# Fitting a nanobody to a helix and loop on a CRISPR-associated protein

A surface that mixes oily side chains with polar groups poses a double problem: a binder must cover the nonpolar parts closely without depriving the polar ones of hydrogen-bonding partners. The site here, on a CRISPR-associated protein from Bacillota, is such a surface, formed mainly by a helix and a proline-rich loop. The complexes described below are computer models, and every binding outcome is a prediction drawn from them.

Target sequence: MERCFLNHTNHPSDRWGKEQMRAASSYGVVEDLPFPAVLPGWTTEQVDALAAAYAARILDREPAAVLCQGESCYVFSLVTRLKAAGIPVLAACSERRVREREDEAGNIIRESQFCFVQFRGY

Starting nanobody sequence: QVQLQESGGGLVQAGGSLRLSCAASGYTVGTNQMGWYRQAPGKEREFVAAIVLLDITIYADSVKGRFTISRDNAKNTVYLQMNSLKPEDTAVYYCAAIRNRGGLVIYWGQGTQVTVSS

Residues are numbered sequentially along each chain, with no antibody numbering scheme. Each round mutates the best design so far, called the template, and is compared with it.

## CDR2 at the target helix

Round 1 puts aspartate in place of the binder's Leu54 and glutamate in place of its Ile56. Leu54 packs against target Leu33 and Arg57, with a backbone hydrogen bond to the arginine, while Ile56 lies on target Ala53, Tyr54 and Arg57. The doubly acidic binder is predicted to grip the target less tightly, so the template stays.

Asp54 forms a salt bridge with Arg57 but loses the backbone bond and target Leu33, and Glu56 retains only target Ala53. An exposed salt bridge probably cannot repay that lost packing, though the paired mutations cannot be judged separately.

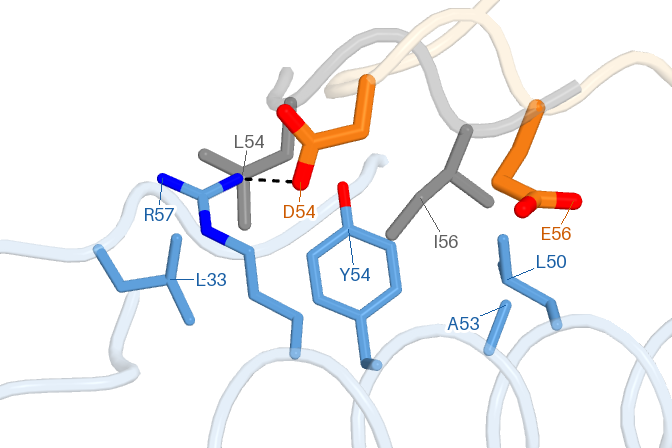
Aspartate in place of Leu54 and glutamate in place of Ile56 near target Leu33, Ala53, Tyr54 and Arg57, with old side chains gray, new ones orange and target residues blue. In every panel, a dashed line is a polar contact in that particular model; the text counts only contacts that most of the models share.

## CDR1 at the target loop

Round 2 tries histidine in place of the binder's Gln33, which rests on target Ala37 and hydrogen-bonds to its backbone. Histidine weakens predicted binding and is dropped. The ring touches target Pro36 and Ala37, but the hydrogen bond is gone. A rigid ring presumably cannot aim a polar group as the flexible glutamine does.

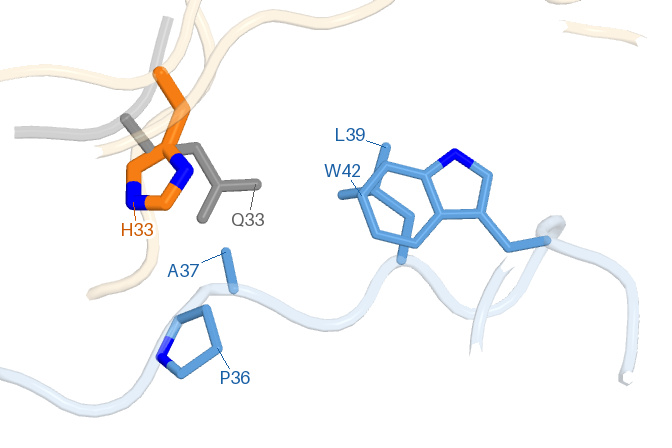
Histidine in place of Gln33, beside target Pro36, Ala37, Leu39 and Trp42.

Round 3 puts tyrosine in place of the same Gln33, again replacing the partner of target Ala37. The computed result is much weaker binding, and glutamine stays. The modelling finds no reliable arrangement for this complex, so crowding by the large ring is only a possible explanation.

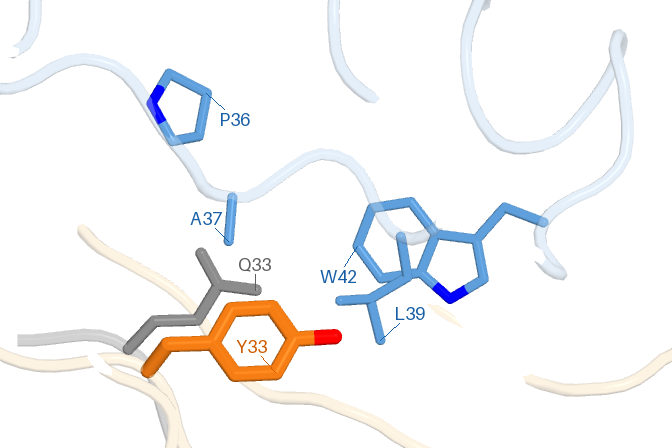
Tyrosine in place of Gln33, with target Pro36, Ala37, Leu39 and Trp42.

## The CDR2 strand and CDR3

Round 4 combines valine in place of the binder's Ile58 with aspartate in place of its Arg101. Ile58 packs against target Trp42, Gln46 and Leu50, while Arg101 sits near another positive charge, target Arg15. This form is predicted to grip the target more tightly and becomes the template.

Val58 keeps Trp42 and Gln46, and Asp101 makes no lasting contact. Relief of charge repulsion could explain the gain, as could an easier fit for the smaller valine, and this round cannot separate them.

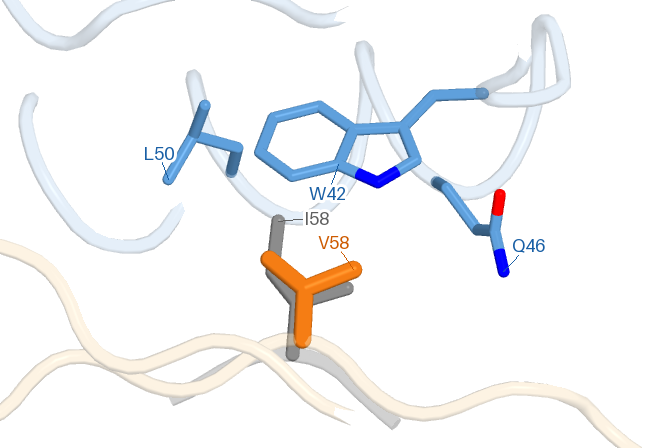
Valine in place of Ile58, beside target Trp42, Gln46 and Leu50.

Round 5 tests aspartate in place of the binder's Asn100, which only grazes target Asn10 and Ala37. The mutation has essentially no effect on predicted binding and is not kept. Asp100 rests on Ala37 without finding a charged partner, which suggests a peripheral position.

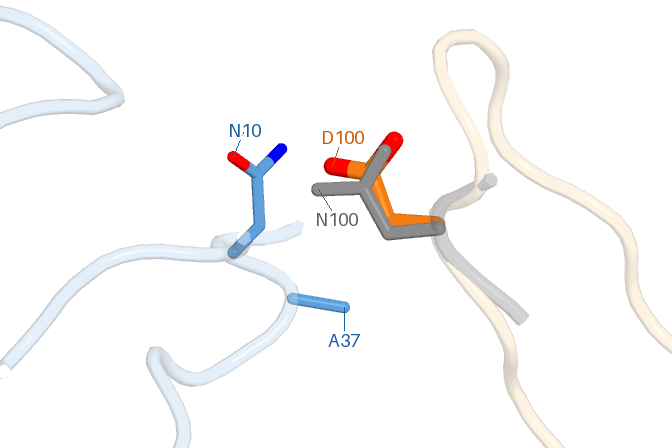
Aspartate in place of Asn100, near target Asn10 and Ala37.

## Along CDR2

Round 6 places isoleucine where the binder's Leu54 meets target Leu33 and Arg57. Computed binding is about the same, and leucine stays. Ile54 preserves that packing and the backbone hydrogen bond to Arg57, and also touches target Tyr54. Either branched hydrocarbon seems able to cover this patch.

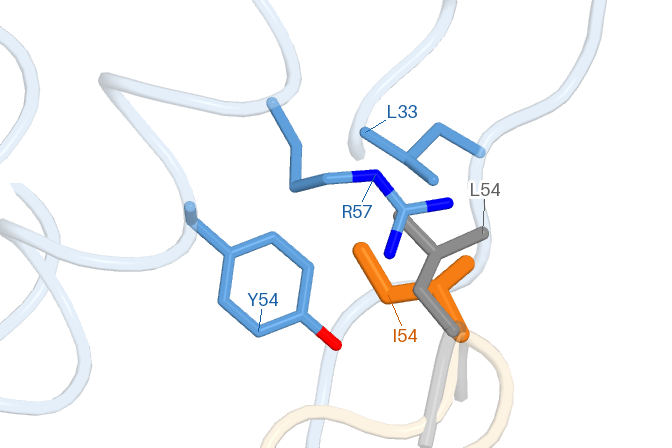
Isoleucine in place of Leu54, with target Leu33, Tyr54 and Arg57.

Round 7 introduces proline in place of the binder's Tyr59, whose backbone hydrogen-bonds to target Gln46. The proline form is predicted to hold the target more tightly and becomes the template.

The hydrogen bond survives, presumably through the carbonyl, since proline has no backbone NH. The binder's framework residue Phe47 also gains contact with target Leu39. Proline restricts backbone motion, so it may help by holding this segment in a suitable shape.

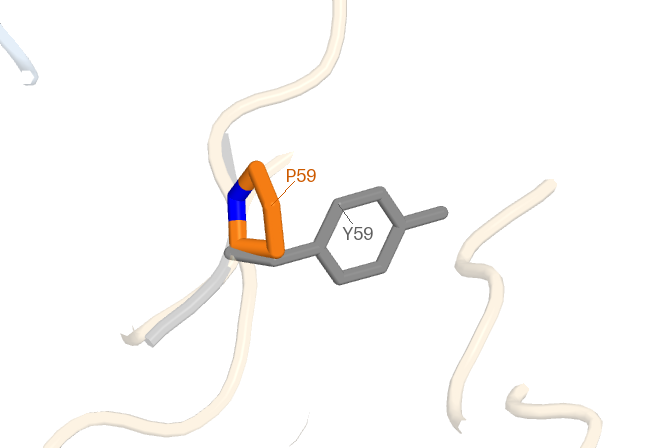
Proline in place of Tyr59, with no target residue close enough to be drawn.

Round 8 tries tryptophan in place of the binder's Val58, which nestles against target Trp42 and Gln46. Tryptophan sharply weakens predicted binding and is discarded. No trustworthy model of the complex emerges, leaving the contacts unknown, but the indole may simply be too large for the space.

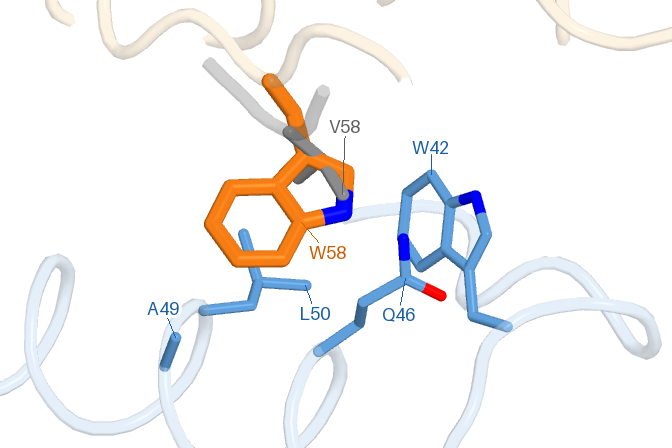
Tryptophan in place of Val58, with target Trp42, Gln46, Ala49 and Leu50.

Round 9 restores isoleucine in place of the binder's Val58 and tyrosine in place of its Pro59. The valine touches target Trp42 and Gln46, and the proline's backbone bonds to Gln46. The calculation gives much weaker binding, so the template stands.

Ile58 reaches target Leu50 and Tyr59 keeps the hydrogen bond, but binder Phe47 loses target Leu39 and binder Val52 loses target Pro36. Because Asp101 is still present, the comparison supports valine and proline as a pair, perhaps through how they seat neighboring residues against the loop.

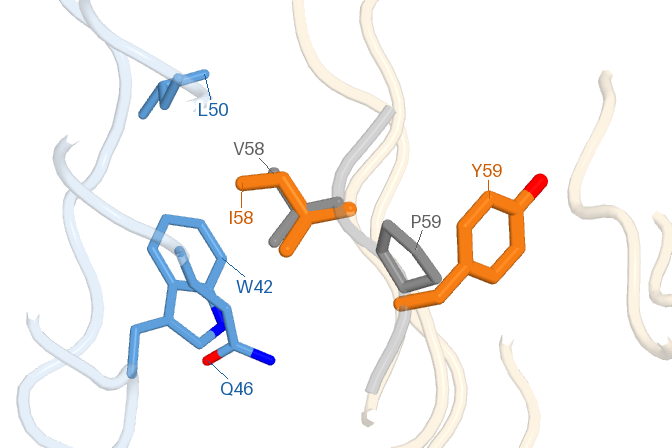
Isoleucine in place of Val58 and tyrosine in place of Pro59, with target Trp42, Gln46 and Leu50.

Round 10 puts valine in place of the binder's Ile56, which lies on target Ala53 and Tyr54. The valine form is expected to grip less tightly and is set aside. It touches the same residues, and the backbone of binder Leu53 even gains a hydrogen bond to target Tyr54, while binder Asn100 slips off target Ala37. These contacts do not clearly explain the loss, though a shorter side chain may cover the helix less fully.

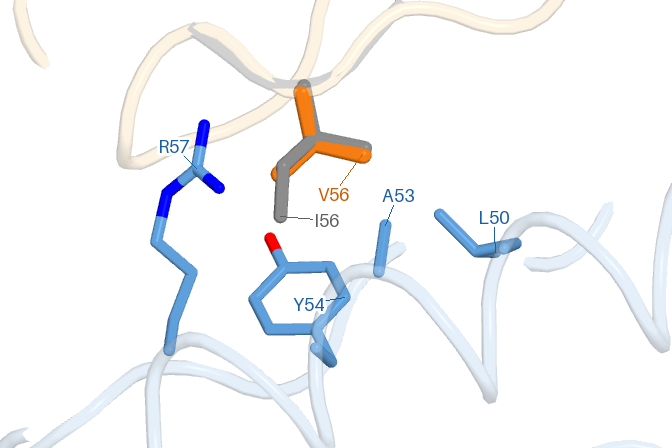
Valine in place of Ile56, facing target Leu50, Ala53, Tyr54 and Arg57.

Round 11 tests phenylalanine in place of the binder's Val58, next to target Trp42 and Gln46. It greatly weakens predicted binding, and valine remains. The ring adds contact with target Ala49, but binder Pro59 loses its hydrogen bond to Gln46 and binder Val52 leaves target Pro36. Taken with the tryptophan result, this suggests that bulk here pries the surfaces apart.

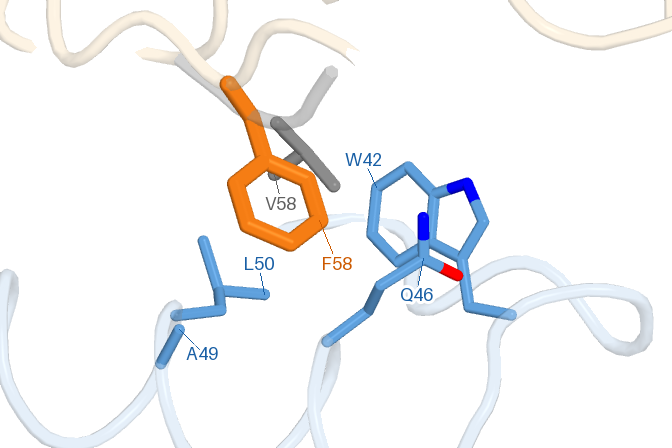
Phenylalanine in place of Val58, with target Trp42, Gln46, Ala49 and Leu50.

Round 12 puts alanine in place of the binder's Leu53, which packs against target Pro34. Computed binding is tighter, and this design becomes the template.

The alanine keeps Pro34, touches target Tyr54 and forms a backbone hydrogen bond to it, although binder Asn100 loses target Ala37. A small side chain plausibly lets CDR2 settle closer. The hydrogen bond is unlikely to be the whole reason, since it also appears in designs predicted to bind less well.

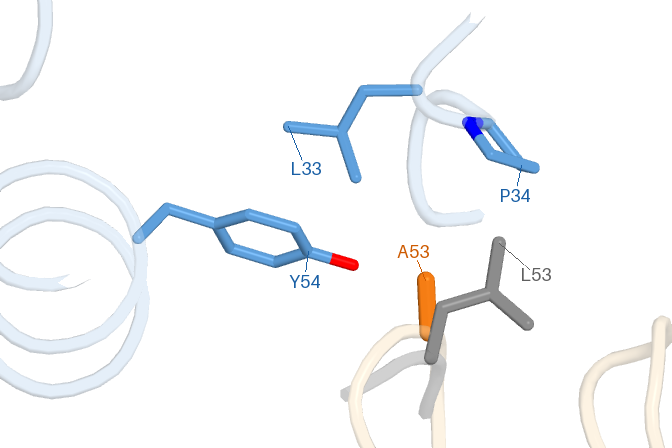
Alanine in place of Leu53, near target Leu33, Pro34 and Tyr54.

## Around target Ala37

Round 13 tries leucine in place of the binder's Gln33, the residue hydrogen-bonded to the backbone of target Ala37. The leucine form is predicted to grip far less tightly and is dropped.

Leucine packs against target Ala37, Leu39 and Trp42 but cannot make the hydrogen bond. The binder's Ala53 also loses its packing on target Pro34 and its bond to target Tyr54. Like histidine, leucine adds contact while giving up a polar link that appears to position the binder.

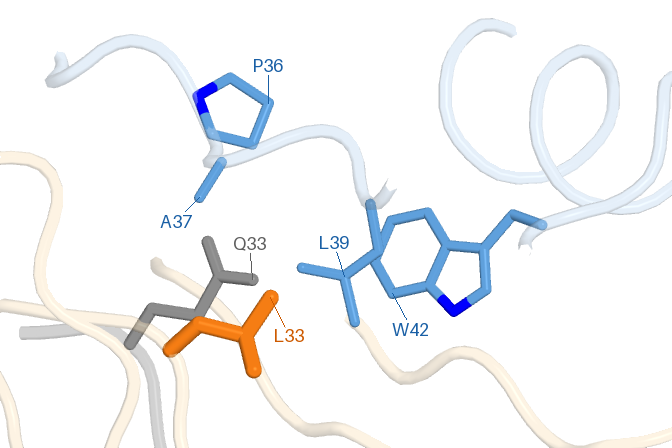
Leucine in place of Gln33, among target Pro36, Ala37, Leu39 and Trp42.

Round 14 puts glutamate in place of the binder's Asn100, which just brushes target Asn10 and Ala37. Predicted binding is essentially unaffected, so asparagine stays. Glu100 rests on Ala37 much as aspartate does, suggesting that the longer reach offers little at this edge.

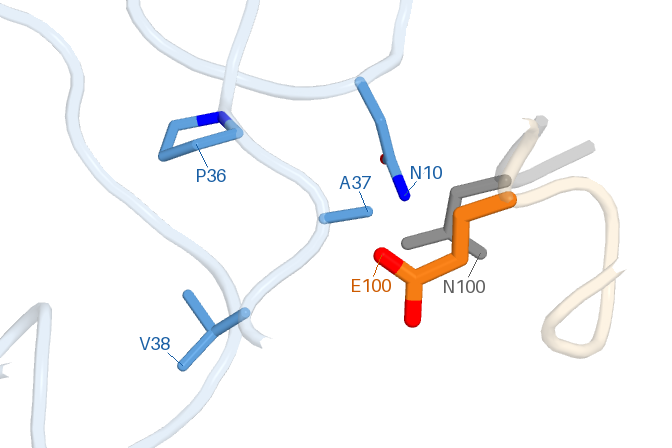
Glutamate in place of Asn100, near target Asn10, Pro36, Ala37 and Val38.

## CDR2 around target Tyr54

Round 15 pairs isoleucine in place of the binder's Ala53 with glutamate in place of its Ile56. The alanine touches target Pro34 and Tyr54, and Ile56 covers target Ala53, Tyr54 and Arg57. Computed binding is much weaker, and neither mutation is kept.

Ile53 retains Pro34 and the backbone bond to Tyr54 but no longer packs on that ring. Glu56 still touches target Ala53 and Tyr54 and forms a salt bridge with Arg57. Added bulk at 53, the cost of stripping water from a charge at 56, or both may be responsible.

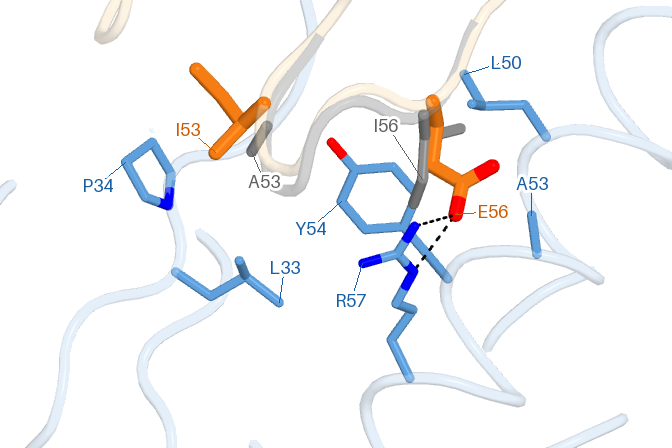
Isoleucine in place of Ala53 and glutamate in place of Ile56, with target Pro34, Ala53, Tyr54 and Arg57.

Round 16 tests tyrosine in place of the binder's Ile56, which spans target Ala53, Tyr54 and Arg57. The tyrosine form is predicted to grip far less tightly, leaving the template unchanged. The ring contacts target Leu50 and Ala53, abandoning Tyr54 and Arg57, and the binder's own Ala53 stops packing on target Tyr54. With valine also less favorable, this spot seems to suit isoleucine's intermediate size.

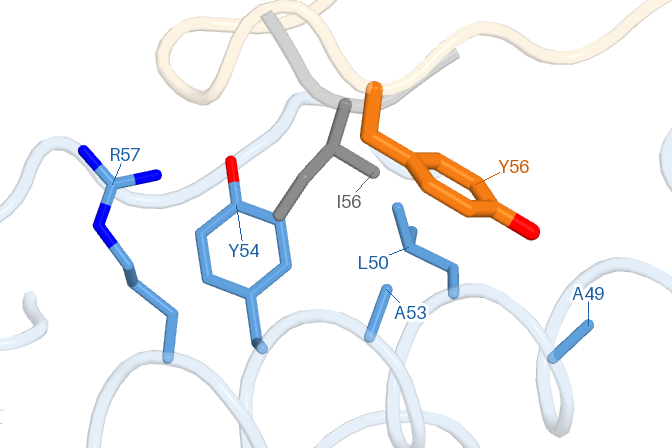
Tyrosine in place of Ile56, with target Leu50, Ala53, Tyr54 and Arg57.

## The whole interface

The best design is the template from round 12, with alanine in place of Leu53, valine in place of Ile58, proline in place of Tyr59 and aspartate in place of Arg101. It is predicted to bind far more tightly than the starting nanobody, and its interface is modelled with confidence.

Final nanobody sequence: QVQLQESGGGLVQAGGSLRLSCAASGYTVGTNQMGWYRQAPGKEREFVAAIVALDITVPADSVKGRFTISRDNAKNTVYLQMNSLKPEDTAVYYCAAIRNDGGLVIYWGQGTQVTVSS

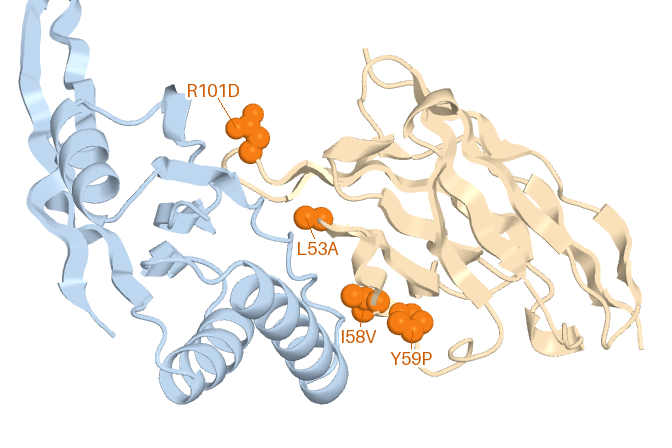
The final complex, with the target pale blue, the binder pale orange and side chains that differ from the start as orange spheres.

The predictions favor a binder whose CDR2 lies closely along the helix and neighboring loop. They favor alanine at binder position 53 beside target Pro34 and Tyr54, leucine or isoleucine at 54 against target Leu33 and Arg57, and isoleucine at 56 across the helix. Valine at 58, facing target Trp42, Gln46 and Leu50, works well with proline at 59, whose backbone bonds to Gln46.

On the loop, the models favor glutamine at binder position 33 to bond with the backbone of target Ala37. Binder Phe47, Val52 and Leu104 supply nonpolar cover for target Pro36, Leu39 and Trp42. Position 100 tolerates asparagine or either acid, while aspartate at 101 avoids a like charge near target Arg15, although its own contribution is not isolated.

The predictions argue against aromatic rings at binder positions 33, 56 and 58, and against trading the Gln33 hydrogen bond for extra packing. Designs that exchange CDR2's hydrocarbon side chains for salt bridges to target Arg57 also fare worse. In these models, the site rewards compact, well-fitted nonpolar side chains that leave the hydrogen bonds intact.